# Changes to an antibody Fv modelled against an Actinomycetes single-stranded DNA-binding protein

## Starting design

The starting design was an antibody Fv docked against a single-stranded DNA-binding protein from Actinomycetes. All structures and all shifts in binding were computed, with no experimental confirmation.

Target: MYGKLTERQWKLIAKNPDSYTGRTYVVYGQVTQFDAATGTDAFRANVGGRNLTYEFEYDTNTLLQGDAGRLSDLVQDDEFQAKVTVLGSFSYDTQIGGETTVPLLRVDSIKVL

Starting Fv: VH: QVQLVQSGGGVVQPGRSLKLSCLASGYNFDKSVMNWVKQRPGRGLEWIGRIRISTGRLHYNQDFKDRFTISRDKSKNTLYLQMNSLRPEDTAVYYCARKLPGILADWGQGTLVTVSS VL: DIQMTQSPSTLSASVGDRVTITCKASENDDIQVSWYQQKPGKAPKLLIYGTDDLETGVPSRFSGSGSGTDFTLTISSLQPDDFATYYCGQIFNLPYTFGQGTKVEVK

Folding the sequences together gives this model.
Amino acid sequence: MYGKLTERQWKLIAKNPDSYTGRTYVVYGQVTQFDAATGTDAFRANVGGRNLTYEFEYDTNTLLQGDAGRLSDLVQDDEFQAKVTVLGSFSYDTQIGGETTVPLLRVDSIKVL
Amino acid sequence: QVQLVQSGGGVVQPGRSLKLSCLASGYNFDKSVMNWVKQRPGRGLEWIGRIRISTGRLHYNQDFKDRFTISRDKSKNTLYLQMNSLRPEDTAVYYCARKLPGILADWGQGTLVTVSS
Amino acid sequence: DIQMTQSPSTLSASVGDRVTITCKASENDDIQVSWYQQKPGKAPKLLIYGTDDLETGVPSRFSGSGSGTDFTLTISSLQPDDFATYYCGQIFNLPYTFGQGTKVEVK
């Protein structure tokens, strides 16, 4: 069972994803990077808890992983709905020396919107 | 103000082809997702397909995929619908529409296509 | 594919009546519904997005509601300008689909 989110609930999860490890949700987003650098089984996206309309954009930088076959139809700029399992957080270094931490999600299913 | 101005319709014999145009202004056409919608006389709305203008990525209603082709010219801010092997049941008003998440927000005025011998 | 089924197909009403139009999705895929008004010779016009959010410039007598598979457009007090055909649509899952329409006409 994959729980629906309000945008507020998503912001709480995104603030501390490690506290939600193993929880399952429906999320929405737009792919920002899916190329050789991410590989065939992972992509970056801006993610939110609700499908947005008008001038609002998804704003939570998120790393998503999943079966490469399931992700094969996905390309940059696609908007999607995904059923995900929270894996925790993922940290990486920025070019100017800081560290960035983002939610890490496993894609259990995904569809282009 | 978003405007979608359509052209290219008319009366045509069965088996012929026709290309419809939709000229966009008032928004960033290059970053948009544009759609075509069919409405037969006295009938409801039927989605034909869409194109993401920036990449050219297409999705079609399977009922139209064989005979209808969506394309665009980014430099002219123009969306196209190529209709081939036209049949009497293709007689309809055809709308172009701009998608935003979950909606078709802005619609052209419609173009009448009549397929008759 | 998600089929959208509207009822009724035609509705006769008088100015001042409360009008209710329903739209049913063939499956519960957590969709949101949009509602469109169309007058003869004109393009459809967006009224409601996100199932229950009113588009800018649309009178407050229009409202939307619903969840899962069952969605409703309500006009609280019908006005002369509201005689038209109404469509629900799901512009959410590919392929996009619309209800068959509801014509609201003078009683």
């Amino acid at each position: 069972m994959y729980g629906k989110l309000t945008e507020r609930q998503w912001k709480l999860i995104a603030k501390n994803p490690d506290s939600y490890t193993g929880r399952t949700y429906v999320v929405y987003g737009q792919v920002t990077q899916f190329d050789a650098a991410t590989g065939t089984d992972a992509f970056r996206a801006n993610v939110g808890g609700r499908n947005l309309t008008y001038e609002f954009e998804y704003d939570t930088n998120t790393l998503l992983q999943g079966d490469a076959g399931r992700l094969s139809d996905l390309v940059q700029d696609d908007e999607f709905q995904a059923k995900v399992t929270v894996l925790g957080s993922f940290s990486y270094d920025t070019q100017i020396g800081g560290e960035t931490t983002v939610p890490l999600l496993r894609v259990d299913s995904i569809k282009v919107l | 103000q978003v405007q979608l101005v359509q052209s290219g319709g008319g009366v045509v014999q069965p088996g012929r082809s026709l290309k419809l145009s939709c000229l966009a202004s008032g928004y960033n056409f290059d970053k948009s997702v544009m759609n075509w919608v069919k409405q037969r006389p006295g009938r409801g709305l039927e989605w034909i397909g869409r194109i993401r203008i920036s990449t050219g990525r297409l999705h079609y209603n399977q009922d139209f995929k064989d005979r209808f082709t969506i394309s665009r010219d980014k430099s002219k801010n123009t969306l196209y619908l190529q209709m081939n092997s036209l049949r009497p049941e293709d007689t309809a008003v055809y709308y172009c529409a701009r998608k935003l998440p979950g909606i078709l927000a802005d619609w052209g005025q419609g173009t009448l296509v009549t397929v008759s011998s | 594919d998600i089929q959208m089924t509207q009822s009724p197909s035609t509705l006769s009403a008088s100015v001042g009546d409360r009008v209710t139009i329903t739209c049913k999705a063939s499956e519960n895929d957590d969709i949101q519904v949009s509602w469109y008004q169309q007058k003869p010779g004109k393009a459809p016009k967006l009224l409601i997005y996100g199932t229950d959010d009113l588009e800018t410039g649309v009178p407050s007598r229009f409202s939307g509601s619903g969840s899962g598979t069952d969605f409703t457009l309500t006009i609280s007090s019908l006005q002369p300008d509201d005689f038209a055909t109404y469509y629900c649509g799901q512009i959410f899952n590919l392929p996009y689909t619309f209800g068959q329409g509801t014509k609201v006409e003078v009683k």

Numbering is sequential along each chain. Antibody residues are prefixed HC (heavy chain) or LC (light chain); unprefixed residues belong to the target.

In CDR-H2, HC R50, HC R52 and HC R57 hydrogen-bonded to the backbones of L113, D77 and D73, respectively. CDR-H3 lay against L52, Y54 and E79. LC D29 paired with K111, and LC F92 rested on Y28, N51 and L113. Each mutant was compared with the template, the best design up to that point.

## HC R50P/LC Y96D

HC R50 bonded to the backbone of L113, a residue that LC Y96 only grazed. Together, the changes were predicted to impair binding severely, and no reliable pose emerged. Proline cannot donate arginine's hydrogen bond, and aspartate added charge nearby, but their effects could not be separated.

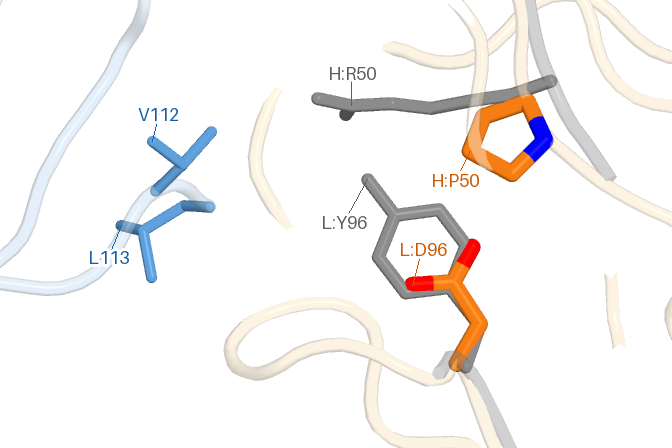
HC R50P/LC Y96D overlaid on the earlier pose near V112 and L113, with old side chains gray, new ones orange and target residues blue. Here and below, any dashes link polar atoms that lie close in one sampled model; the text goes by what most predictions agree on, which may be fewer bonds.

## LC F92L

LC F92, in CDR-L3, lay against Y28, N51 and L113. Leucine here was predicted to diminish binding. The complex could not be placed with confidence, but leucine may have covered this surface less well than a flat ring.

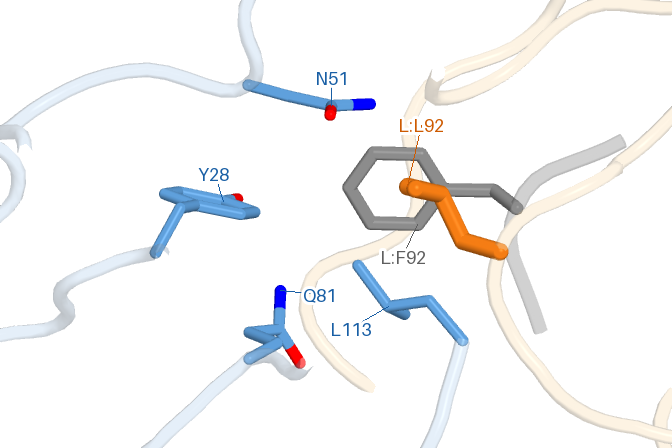
LC F92L with Y28, N51, Q81 and L113.

## LC D30F

LC D30, in CDR-L1, touched K4. The predicted effect of phenylalanine was positive, and this mutant became the template. The ring settled against V26 and K83, while its backbone bonded to Q81. The pose shifted: HC K31 paired with D77, HC R52 moved from D77 to V75, and HC K99 replaced HC R50 at the L113 backbone. Burying valine and the hydrocarbon stem of lysine probably suited phenylalanine better than aspartate.

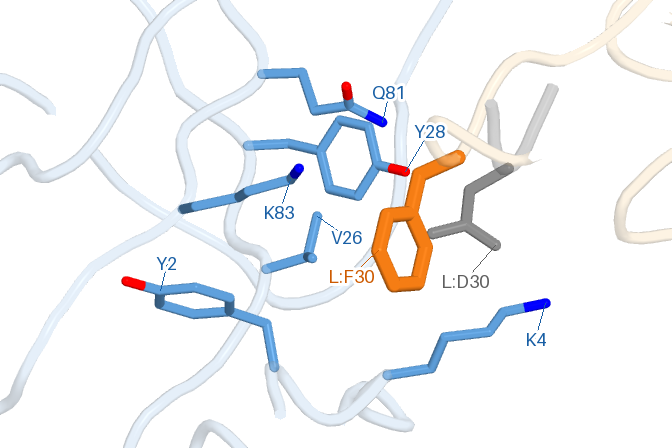
LC D30F with Y2, K4, V26, Y28, Q81 and K83.

## LC F92I

In the new template, LC F92 contacted Q81 and L113. Isoleucine had a strongly negative predicted effect. It reached only L113, and the HC K31–D77 and HC R52–V75 contacts disappeared. As with leucine, hydrophobicity alone seemed an inadequate substitute for the ring's shape.

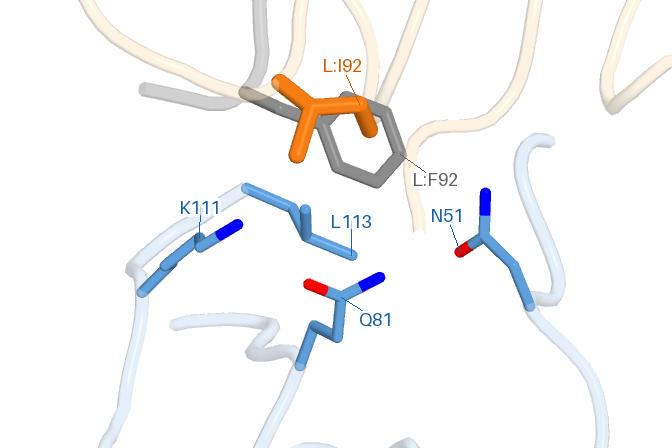
LC F92I with N51, Q81, K111 and L113.

## LC F30L/LC F92H

LC F30 engaged V26, K83 and the neighbouring Q81, while LC F92 touched Q81 and L113. This mutant was predicted to diminish binding sharply. In a shifted pose, LC L30 kept only V26 and LC H92 only L113. Reduced packing at either position could have been responsible.

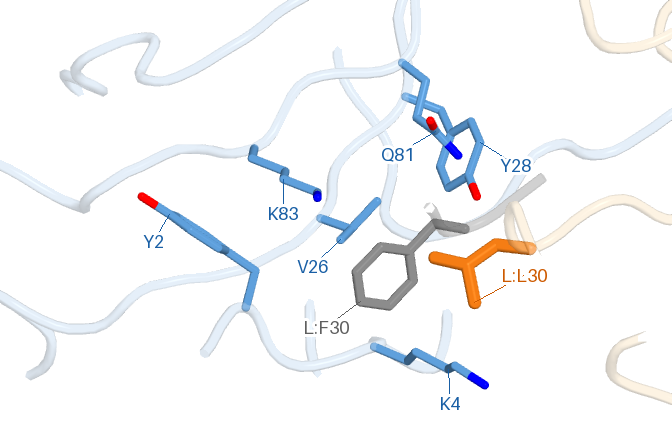
LC F30L with Y2, K4, V26, Y28, Q81 and K83.

## LC Q32E

LC Q32, in CDR-L1, hydrogen-bonded to N51. Glutamate was predicted to impair binding. It formed a salt bridge with K4 instead, and HC R52 left V75. The new ion pair may not have repaid the lost hydrogen bond and the cost of drawing a charge out of water.

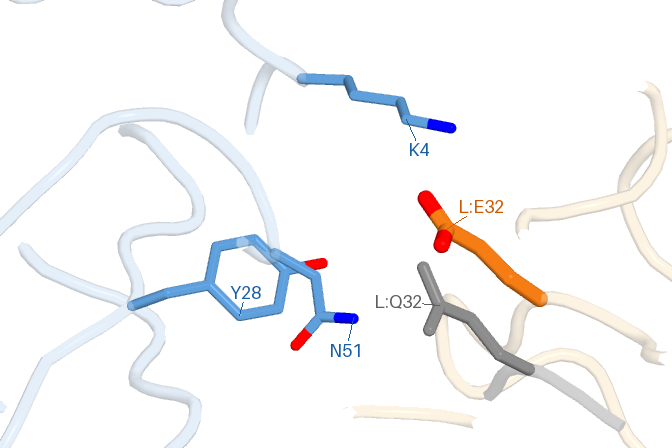
LC Q32E with K4, Y28 and N51.

## HC R57H

HC R57 formed a salt bridge with D73. The predicted effect of histidine was strongly negative. It touched V75 and bonded to D78, while HC R52 returned to D77 and HC K31 lost that partner. In this template, a shorter, mostly neutral side chain apparently could not make up for the D73 ion pair.

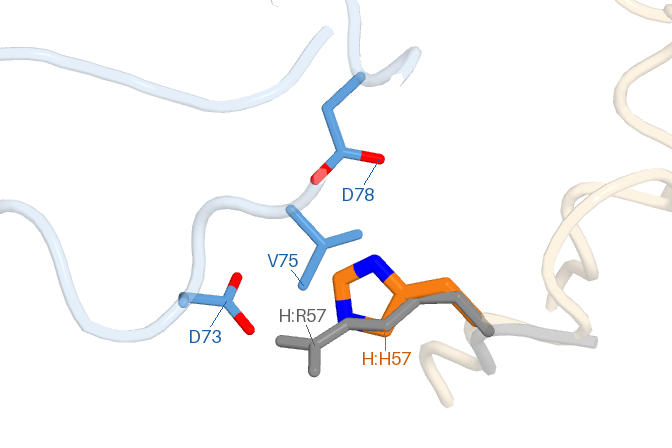
HC R57H near D73, V75 and D78, with the old binder overlaid on the new pose.

## HC K99R/LC F30L

HC K99, in CDR-H3, touched L113 and bonded to its backbone; LC F30 engaged V26, K83 and Q81. Predicted binding was essentially unchanged, and the template was retained. In a shifted pose, HC R99 kept the L113 bond and added a salt bridge to E79, whereas LC L30 held only its backbone bond to Q81. A gain may have offset a loss, though neither change was tested alone.

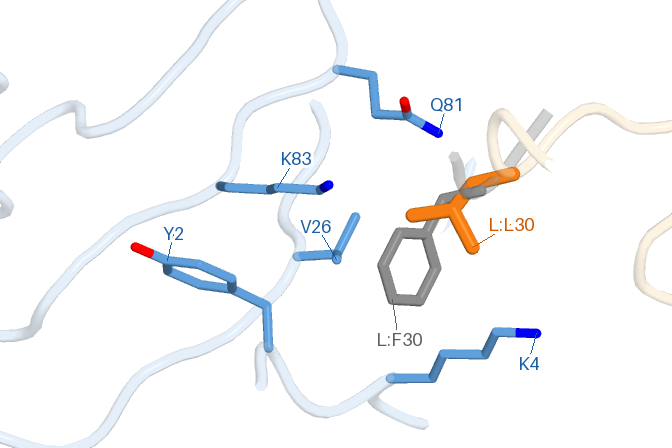
LC F30L with Y2, K4, V26, Q81 and K83.

## HC I103G

HC I103, in CDR-H3, lay against T53 and Y54. Glycine was predicted to impair binding greatly. It made no persistent target contact, the pose moved, and HC K99 lost its bond to the L113 backbone. Removing the side chain probably sacrificed both packing and support for the loop.

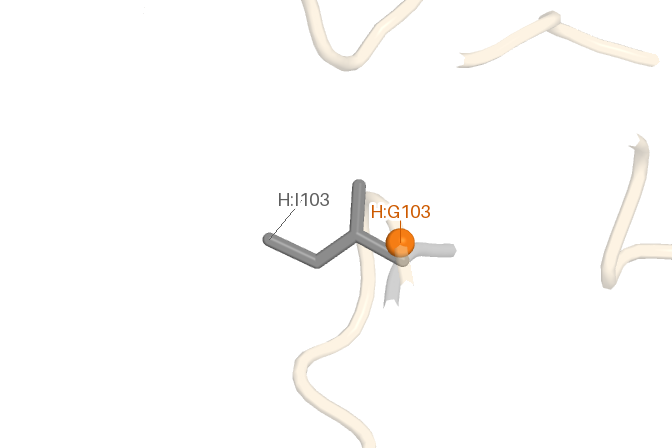
HC I103G, with the old binder overlaid on the new pose and no target residue close enough to draw.

## LC F30H/LC Y49W

LC F30 engaged V26, K83 and Q81, and the framework residue LC Y49 rested on T53 and Y54. A large negative effect was predicted for the pair. LC H30 kept V26 and Q81 but lost K83, LC W49 retained tyrosine's partners, and the HC K31–D77 bridge broke. Histidine's polarity or tryptophan's bulk may have mattered, but these modest differences did not explain so large a decline.

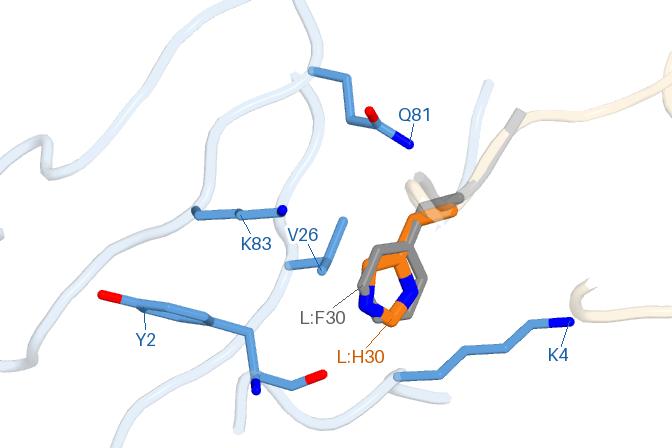
LC F30H with Y2, K4, V26, Q81 and K83.

## LC F92W

LC F92 contacted Q81 and L113. Tryptophan was predicted to diminish binding markedly and gave no dependable pose. Alongside the leucine and isoleucine mutants, this suggested a space suited to phenylalanine's particular size and shape.

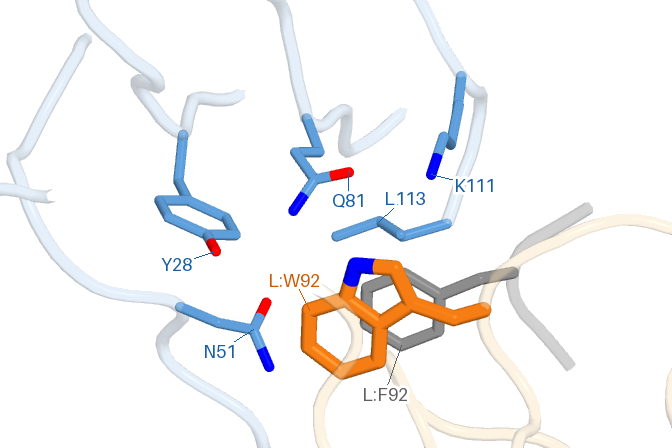
LC F92W with Y28, N51, Q81, K111 and L113.

## HC I103P/LC F30D

HC I103 touched T53 and Y54, while LC F30 engaged V26, K83 and Q81. The combination was predicted to impair binding heavily, leaving the pose uncertain. Aspartate reversed the earlier favourable change, and proline may also have distorted CDR-H3.

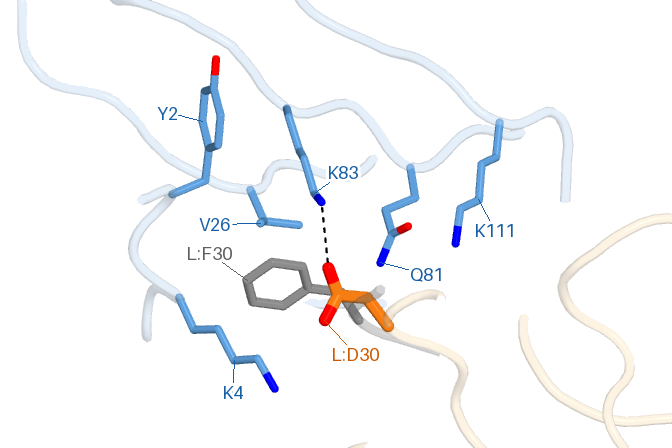
LC F30D with Y2, K4, V26, Q81, K83 and K111.

## HC A105G/LC D29G

HC A105 barely reached Y54. LC D29 formed salt bridges with K83 and K111, and its backbone also bonded to K111. The predicted effect was strongly negative, and no trustworthy pose was obtained. Losing the charge between the lysines was a plausible cause, although either glycine could have loosened its loop.

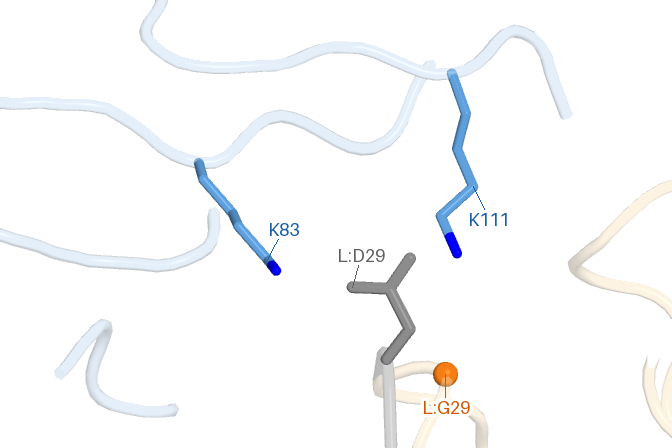
LC D29G with K83 and K111.

## HC P101G

HC P101, in CDR-H3, pressed against T53, E79 and L113. Glycine was predicted to boost binding, and this mutant became the template. HC G101 formed a backbone-to-backbone hydrogen bond with T53. As the pose shifted, HC R50 regained the L113 backbone and HC R52 engaged E55 and the D77 backbone, giving up V75 and D78; HC K31 released D77. Glycine's flexibility and free amide hydrogen probably allowed a close approach that proline prevented.

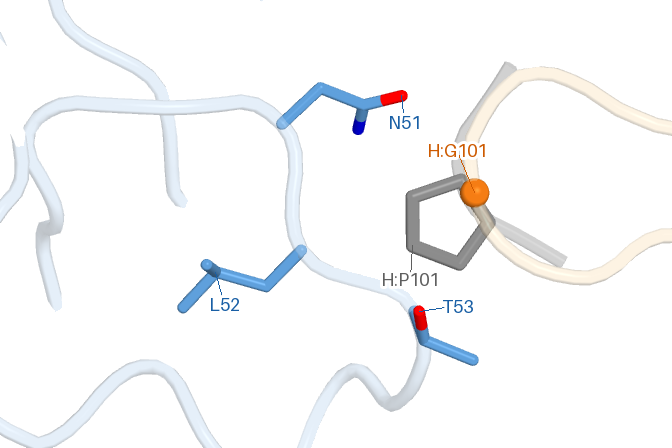
HC P101G near N51, L52 and T53, with the old binder overlaid on the new pose.

## HC R57H/LC L94F

HC R57 now paired with D73 and D78, bonded to the D73 backbone and touched V75. LC L94, in CDR-L3, contacted V112. Together, the changes were predicted to improve binding, and both entered the template.

HC H57 hydrogen-bonded to both aspartates and kept the backbone bond and V75 contact, while LC F94 stayed on V112. New links joined HC R52 to D78, HC S54 to D77 and HC H59 to D73. The compact histidine may have let CDR-H2 sit closer. Because HC R57H alone had fared poorly in the earlier template, the gain could have depended on HC G101, LC F94 or both.

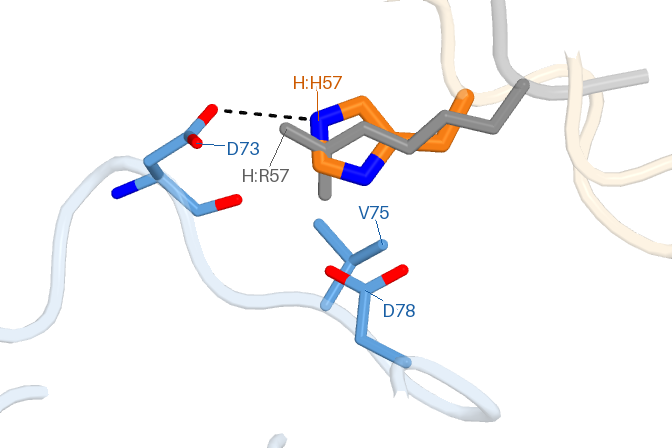
HC R57H with D73, V75 and D78.

## HC R50E

HC R50 bonded to the L113 backbone. The predicted effect of glutamate was large and negative. HC E50 found no lasting partner, and in the displaced pose HC R52 lost E55 and D77, although HC K31 and HC K99 gained contacts. An earlier template had managed without the HC R50 bond, so adding negative charge near an acidic surface probably contributed.

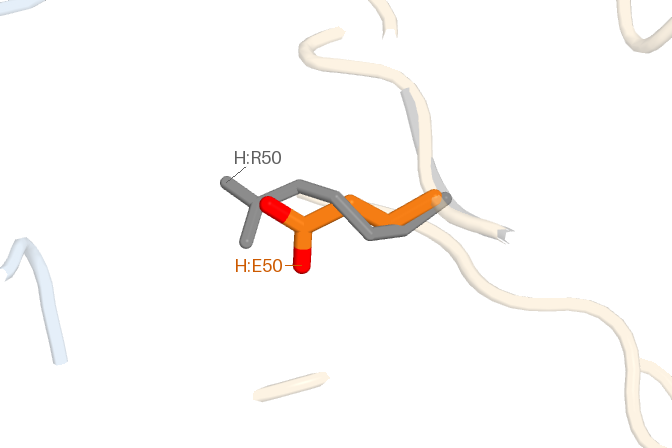
HC R50E, with the old binder overlaid on the new pose and no target residue close enough to draw.

## HC L100D

HC L100, in CDR-H3, lay against T53 and Y54. Aspartate was predicted to diminish binding substantially. It only brushed those residues, and the neighbouring HC G101–T53 backbone bond vanished. Leucine's nonpolar bulk had probably held the loop where that bond could form.

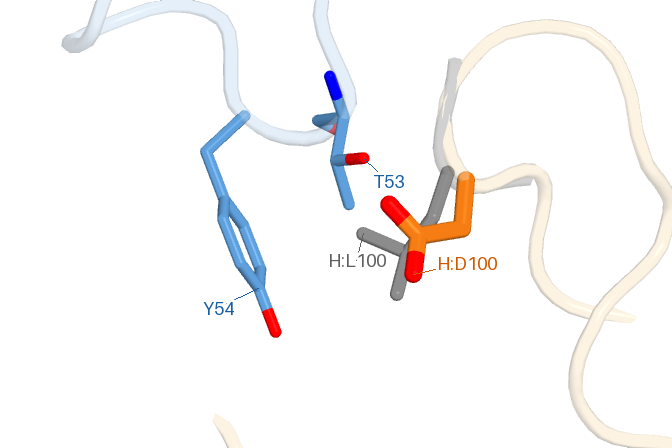
HC L100D with T53 and Y54.

## Final design

The best design carried HC R57H/HC P101G/LC D30F/LC L94F. It was predicted to improve binding greatly over the start, and its interface was modelled with confidence.

Final Fv: VH: QVQLVQSGGGVVQPGRSLKLSCLASGYNFDKSVMNWVKQRPGRGLEWIGRIRISTGHLHYNQDFKDRFTISRDKSKNTLYLQMNSLRPEDTAVYYCARKLGGILADWGQGTLVTVSS VL: DIQMTQSPSTLSASVGDRVTITCKASENDFIQVSWYQQKPGKAPKLLIYGTDDLETGVPSRFSGSGSGTDFTLTISSLQPDDFATYYCGQIFNFPYTFGQGTKVEVK

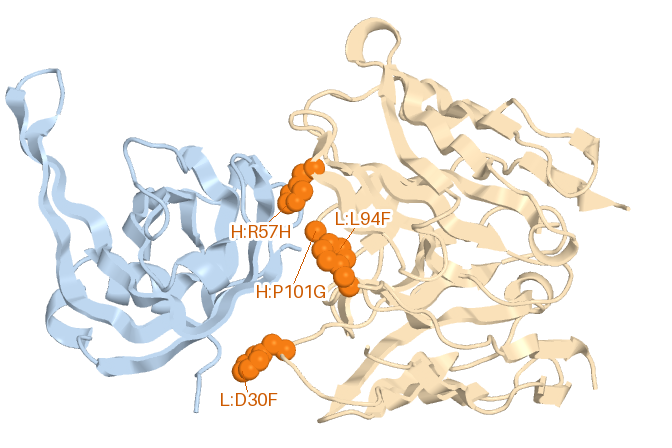
The final complex, with the target pale blue, the binder pale orange and side chains differing from the start shown as orange spheres.

## What the target wants from a binder

On the light chain, the predictions favoured phenylalanine at LC 30, covering Y2, V26 and K83, and at LC 92, against N51 and L113. Smaller or larger replacements at LC 92 all fared worse. The models also supported an acid at LC 29, between K83 and K111, although its removal was never tested alone.

At the acidic patch of E55, D73, D77 and D78, the predictions favoured basic and hydrogen-bonding side chains: HC R52, HC S54, HC H57 and HC H59. Histidine at HC 57 helped only as part of a combination that included HC G101 and LC F94, the latter against V112. Nearby, HC R50 held the L113 backbone and HC K99 paired with E79.

Along T53 and Y54, the preferred arrangement was a nonpolar side chain at HC 100 beside a glycine at HC 101 that permitted backbone pairing. The predictions argued against stripping the side chain from HC 103 and against acids at HC 50, HC 100 or LC 32, even where a new salt bridge formed.